# Minibinder design against large ribosomal subunit protein bL9

The target is large ribosomal subunit protein bL9 from Mycoplasmoides gallisepticum.

Target sequence: MKVILLKDVPSLGKADSVVNVANGYAKNFLFKNKLAEPYTERGQKRLDLKVIKRNEQHDLLALEAKNLAKQLEGVVLEYDIRTNEEDKAFGTIGFKQIVDDLSKKHIFVTKDMLDSKMKLDIGEHRVKINIFEGIHATILVKVSKAQ

Starting binder: MNYNEQFVILLKEYSRAKDEYERLMAEGDTSEENIRKMDRVFEKADSLMDQLMAVLAKMKEAAQ

The two are predicted to dock like this:
């Protein structure tokens, strides 16, 4: 029978897809567990409207993610770090300093948008910020020797 | 917490829930236990989308 999946079912299909399944599988598993409903013309129209709404919601998130990426493009953050007598740095710049300094510029990102294990030594660094579904930006981070 | 900050927090929470859901789908486990686990992750993502839409609306009001 044709059924409309209400949820993703592994090895069967994605939510809001139409699939053919054995009648017993539909009745004893899919319908019982609210994973699918029988295919009908009314059900297909409801599915079409749901897909449109989901695409609109996704487009709004992507648009806002692109706006954030635009705000981040061209940002330069500058840091000074201390060194020992052999010009070896006492520390590095990590994601926390970057998140905090972006916040001071009224630009908000989370640690999960950055490499949480990053340690930036003296030099110029292009730091990638992964915002949403392949939407990203790159900022320039300059780390200089203090004194 | 300002709405722009709430948005990025919720956006990453939503992305994590989606990634977990896709990971579970890729494993291909059709057991009822795994289907229930996937259902819980999907409901979390759906709730986060509702919250994202509400916060995004507030962000647009504040920008005007």
């Amino acid at each position: 029978m044709k059924v409309i999946l209400l949820k993703d079912v592994p090895s069967l299909g994605k939510a809001d897809s139409v699939v053919n399944v054995a009648n017993g599988y539909a009745k004893n598993f899919l319908f019982k567990n609210k994973l699918a409903e029988p295919y009908t013309e009314r059900g297909q129209k409801r599915l079409d409207l749901k897909v449109i709404k989901r695409n609109e919601q996704h487009d709004l998130l992507a648009l806002e993610a692109k706006n954030l990426a635009k705000q981040l493009e061209g940002v330069v953050l500058e840091y000074d770090i201390r060194t020992n007598e052999e010009d070896k740095a006492f520390g590095t710049i990590g994601f926390k300093q970057i998140v905090d300094d972006l916040s001071k510029k009224h630009i908000f990102v989370t640690k999960d948008m950055l490499d949480s294990k990053m340690k930036l030594d003296i030099g110029e660094h292009r730091v990638k910020i992964n915002i949403f579904e392949g939407i990203h930006a790159t900022i320039l981070v300059k780390v200089s020797k203090a004194q | 917490m300002n709405y722009n900050e709430q948005f990025v927090i919720l956006l990453k929470e939503y992305s994590r829930a989606k990634d977990e859901y896709e990971r579970l789908m890729a494993e291909g486990d059709t057991s009822e236990e795994n289907i229930r686990k996937m259902d819980r992750v999907f409901e979390k993502a759906d709730s986060l989308m509702d919250q994202l839409m509400a916060v995004l609306a507030k962000m647009k009001e504040a920008a005007q």

All structures are computed, and every ranking reflects a predicted interface rather than measured binding.

## 1. K12T

The K12T mutant ranks higher than the starting design. In the binder's first helix, K12 lies against target T110, D112 and M113. Threonine gives up M113, keeps the other two and adds a hydrogen bond to T110, while binder T30 loses its contact with target P10. A short side chain with a hydroxyl probably suits this polar spot better than a long, flexible lysine. The mutant becomes the template, the design on which further edits are made.

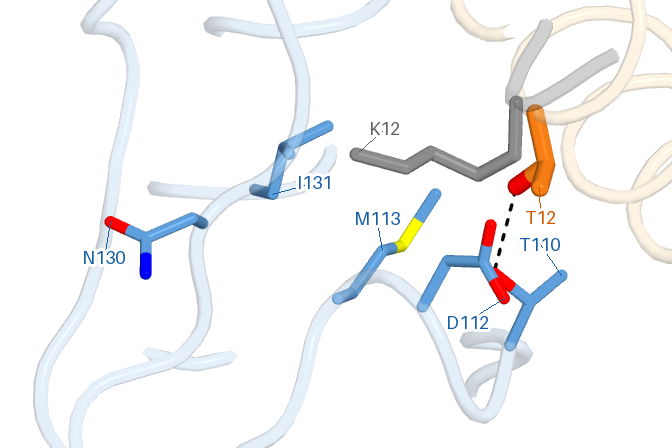
K12T beside target T110, D112, M113, N130 and I131, with the old side chain in gray, the new one in orange and target residues in blue. These views use one predicted model apiece and draw its polar contacts as dashes; the text follows the consensus of the predictions, so the two can differ.

## 2. Y14Q

Y14Q ranks about level with the template. The tyrosine, in the first helix, rests on target L61 and F132, whereas glutamine finds no steady partner. Binder L11 touches the same two hydrophobic residues, which may make the ring dispensable. The template keeps Y14.

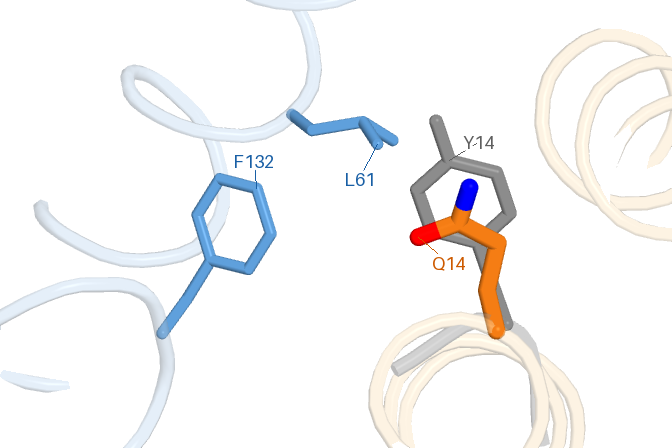
Y14Q with target L61 and F132.

## 3. N4I/D39A

With N4I/D39A, the ranking is essentially unchanged. Near the start of the first helix, isoleucine meets target F108 as asparagine does. In the second helix, alanine still touches target K7 but cannot form the aspartate's salt bridge, and binder V8 also slips away from target T110. Either these changes matter little or they offset each other. Neither edit is kept.

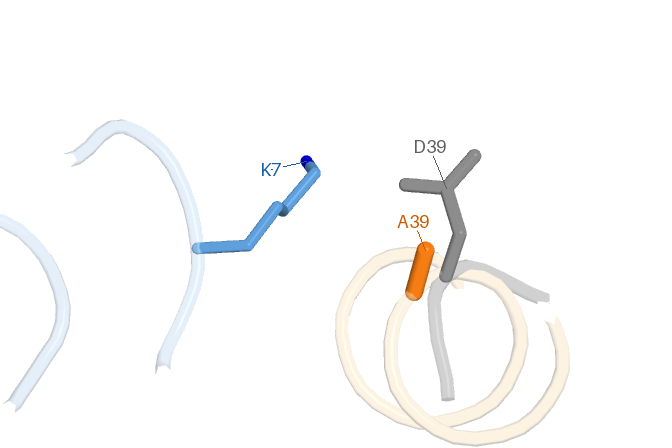
D39A with target K7.

## 4. D29E/M38L

The D29E/M38L mutant ranks no better and no worse. Either acid at binder loop position 29 only grazes target P10, and leucine at 38, in the second helix, sits against that proline just as methionine does. Both edits preserve the chemistry and the contacts, and the template stays.

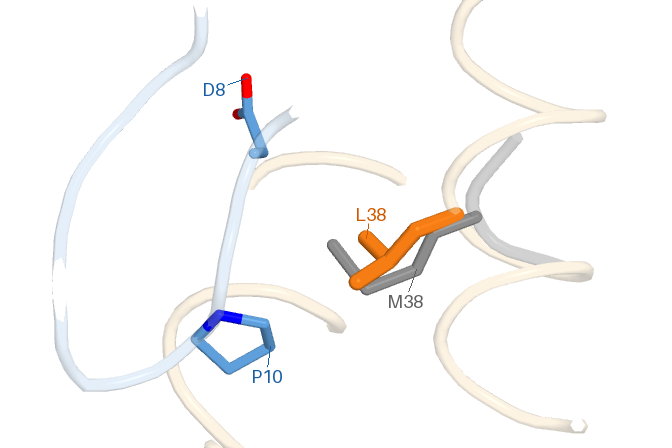
M38L with target D8 and P10.

## 5. Y21K/M25F

Y21K/M25F ranks better than the template. Both positions lie late in the first helix. Y21 contacts target D8 and hydrogen-bonds to its backbone, while lysine makes no steady contact. Phenylalanine at 25 keeps the methionine's contacts with target D8, V9 and P10 and extends to G13 and K14. Binder E43 also gains a salt bridge with target K7.

A broad ring covering more of this target loop is a plausible explanation, but neither edit is tested alone. Both join K12T in the new template.

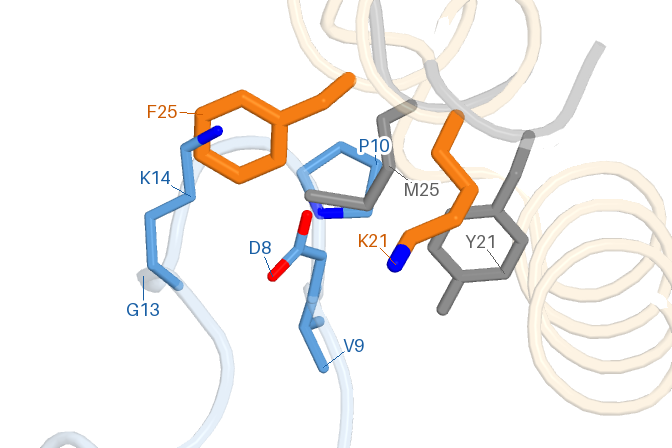
M25F and Y21K with target D8, V9, P10, G13 and K14.

## 6. N4D/V8A

N4D/V8A leaves the ranking about where it is. In the first helix, aspartate at 4 retains target F108 but brings a negative charge close to target E64. V8 touches target F108, V109, T110 and M113, of which the smaller alanine reaches only F108. Both changes look unfavorable, and the contacts do not explain why they are tolerated. Neither carries forward.

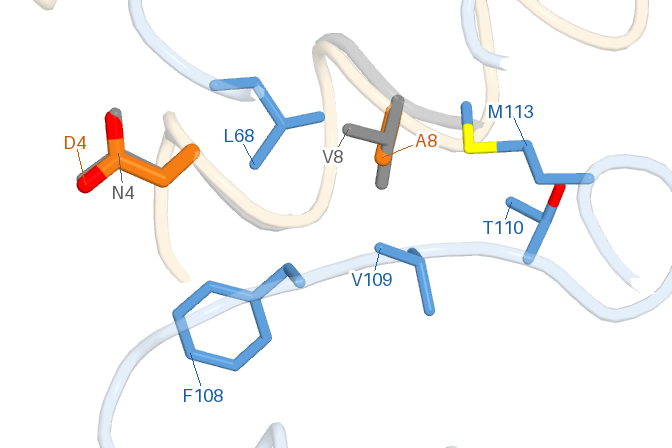
V8A and N4D with target L68, F108, V109, T110 and M113.

## 7. T30Q

The T30Q mutant ties with the template. From the loop between the binder's helices, threonine only brushes target P10 and S11. The longer glutamine settles against both and hydrogen-bonds to the P10 backbone. A bond at this edge may do little more than replace one to water. T30 stays.

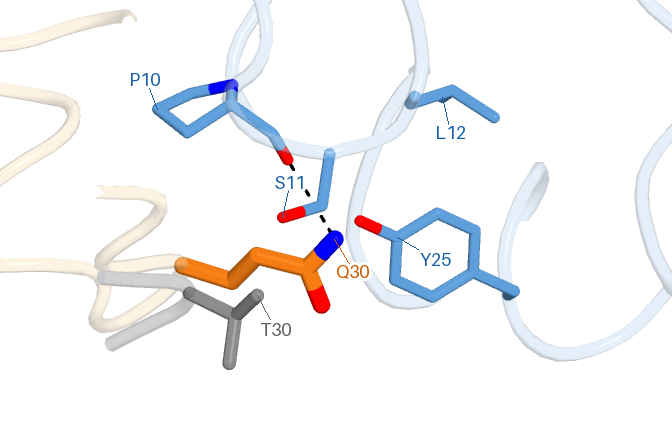
T30Q with target P10, S11, L12 and Y25.

## 8. E22Q

E22Q also ranks about the same. This first-helix glutamate forms a salt bridge with target K14 but sits near the like-charged target D8. Glutamine removes that repulsion and trades the bridge for a hydrogen bond to K14, so gain and loss may cancel. The template retains E22.

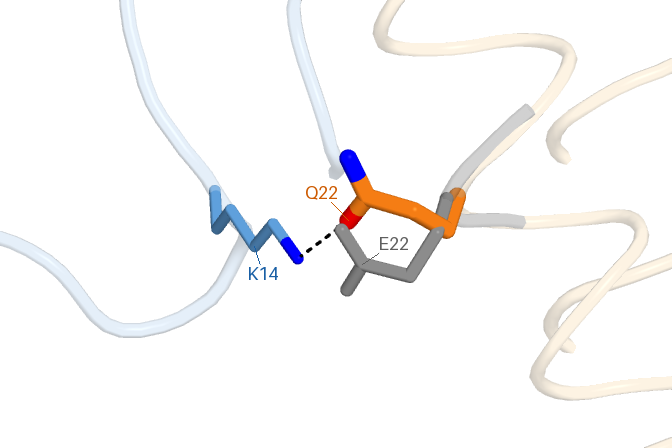
E22Q with target K14.

## 9. T30Q/M59K

Combining T30Q with M59K brings no clear change in rank. The loop glutamine again bonds to the backbone of target P10. Late in the second helix, lysine keeps the methionine's contact with target E64 and adds a salt bridge to it, while binder E43 loses its bridge to target K7. The new polar contacts bring no evident net benefit, and both edits are set aside.

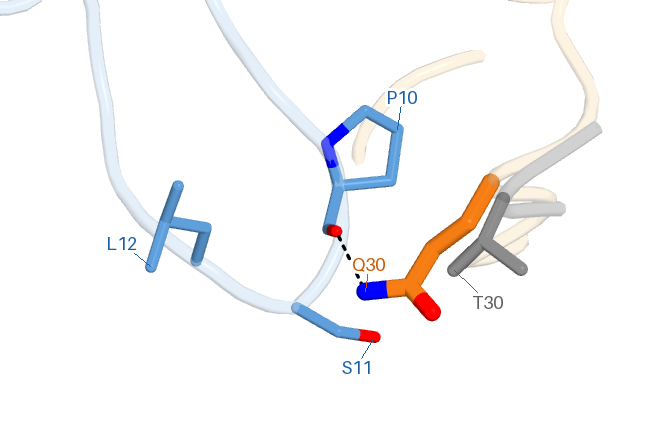
T30Q with target P10, S11 and L12.

## 10. V8A

On its own, V8A ranks level with the template. Alanine again holds target F108 and lets go of V109, T110 and M113. With no second edit to compensate, this suggests that the valine's extra reach adds little to predicted binding. V8 remains in the template.

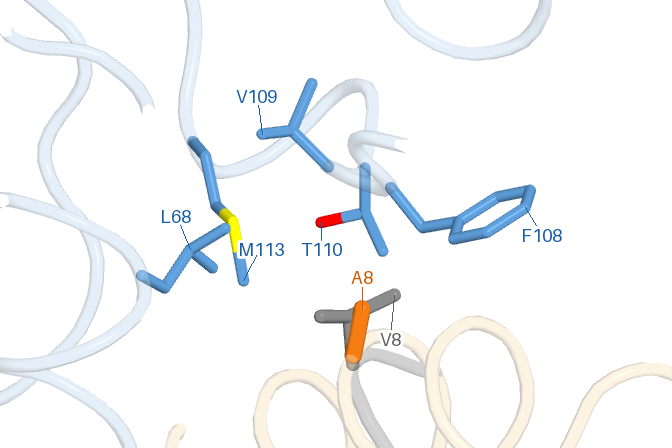
V8A with target L68, F108, V109, T110 and M113.

## 11. N4D/E43D

For N4D/E43D, the ranking holds steady. Position 4 stays against target F108. In the second helix, shortening E43 to aspartate breaks its salt bridge and leaves it just skimming target K7. Binder D39 also pairs with K7 in the template, so a second acid may be redundant. Neither edit is adopted.

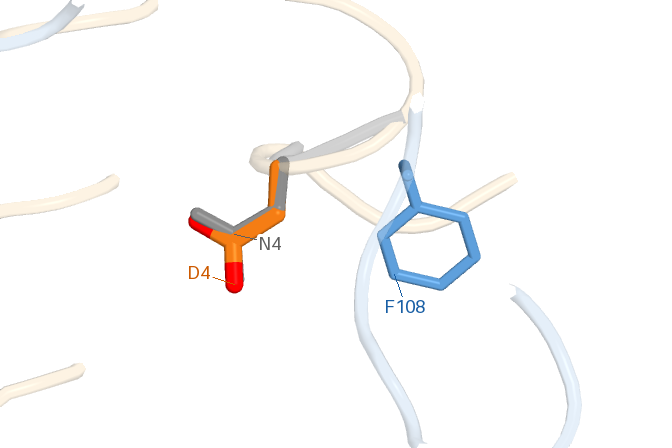
N4D with target F108.

## 12. E22K/L52P

The E22K/L52P mutant ranks far lower. Lysine at 22 loses the salt bridge to target K14 and has no steady contact, although binder K21 gains a bridge to target D8. Proline at 52 still touches target L61, as leucine does.

Proline lacks a backbone amide hydrogen, however, and may distort the second helix where it runs along target Q57, L60 and L61. The charge reversal near K14 could also contribute, and the two effects are not separated. The template is unchanged.

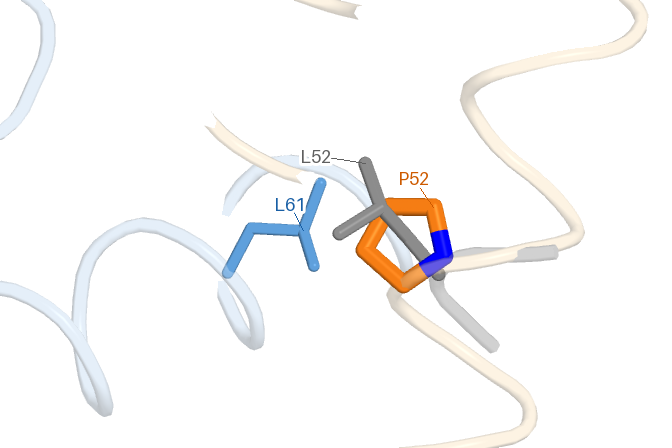
L52P with target L61.

## 13. N4D

N4D alone ranks much like the template. Aspartate preserves the contact with target F108, while binder D39 no longer lies snugly against target K7. Asparagine, aspartate and isoleucine all reach F108 in designs that rank like their templates, suggesting that position 4 is permissive. N4 stays.

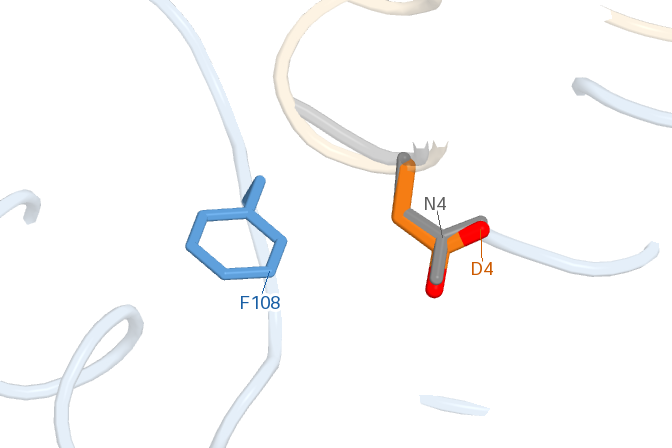
N4D with target F108.

## 14. M59K

Taken singly, M59K ranks neither higher nor lower. Lysine lies along target E64 as methionine does and again adds a salt bridge. Near the end of the helix, this pair may be too exposed to water to count for much. The edit is not kept.

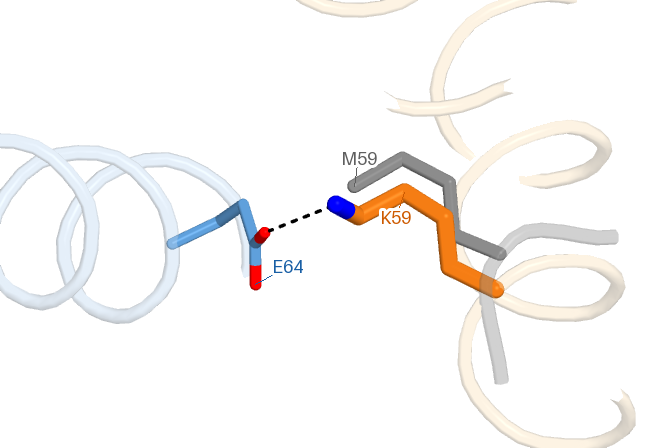
M59K with target E64.

## 15. V8A/E32P

V8A/E32P ranks on a par with the template. Alanine once more touches only target F108. Proline at 32 gives up the glutamate's contact with target F29, and binder M38 picks up target D8. Position 32 is at the start of the second helix, where proline is generally easier to accommodate than within a helix, as at 52. The template stands.

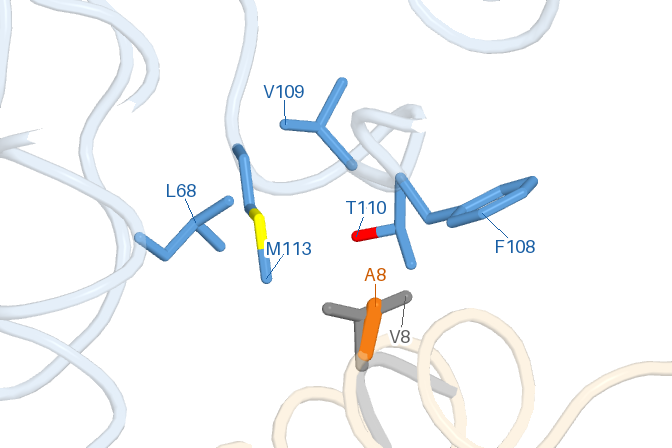
V8A with target L68, F108, V109, T110 and M113.

## 16. D46N

D46N makes no appreciable difference to the ranking. The aspartate, midway along the second helix, forms a salt bridge with target R54, whereas neutral asparagine has no steady contact. The bridge appears dispensable, and the template keeps D46.

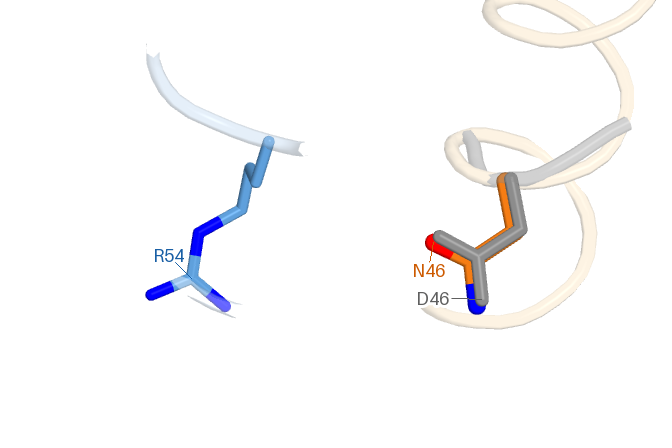
D46N with target R54.

## What the predictions favor

The best design is K12T/Y21K/M25F. It ranks far higher than the starting design, and its interface is predicted with confidence.

Final binder: MNYNEQFVILLTEYSRAKDEKERLFAEGDTSEENIRKMDRVFEKADSLMDQLMAVLAKMKEAAQ

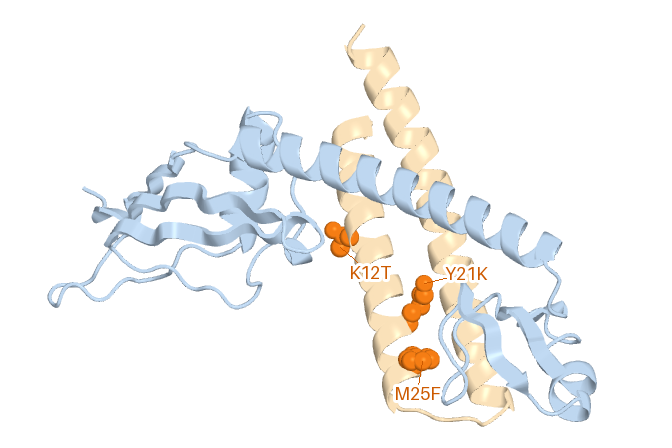
The whole final complex, with the target in pale blue, the binder in pale orange and side chains that differ from the start as orange spheres.

The predictions favor threonine over lysine at binder position 12, where its hydroxyl bonds to target T110. They also favor F25 together with K21, with the aromatic ring spread across the target loop from D8 to K14.

The modelled interface rests on a hydrophobic band. Binder F7, L11, M49, L52, M53 and L56 cover the target surface around L60, L61 and F132, while I35 and M38 meet target P10. Binder R16 and K18 pair with target D112 and E133. Most of these positions are never varied, so the case for keeping their nonpolar or basic character rests on contacts alone.

Binder positions 4, 8 and 14 tolerate the replacements tried. Extra polar contacts from 30 or 59 bring no predicted gain, and salt bridges from 39, 43 or 46 can each be lost without evident cost. The combination to avoid is proline inside the second helix at 52 with lysine at 22, near target K14. The predictions favor intact helices, a continuous hydrophobic face and close-fitting side chains at 12 and 25.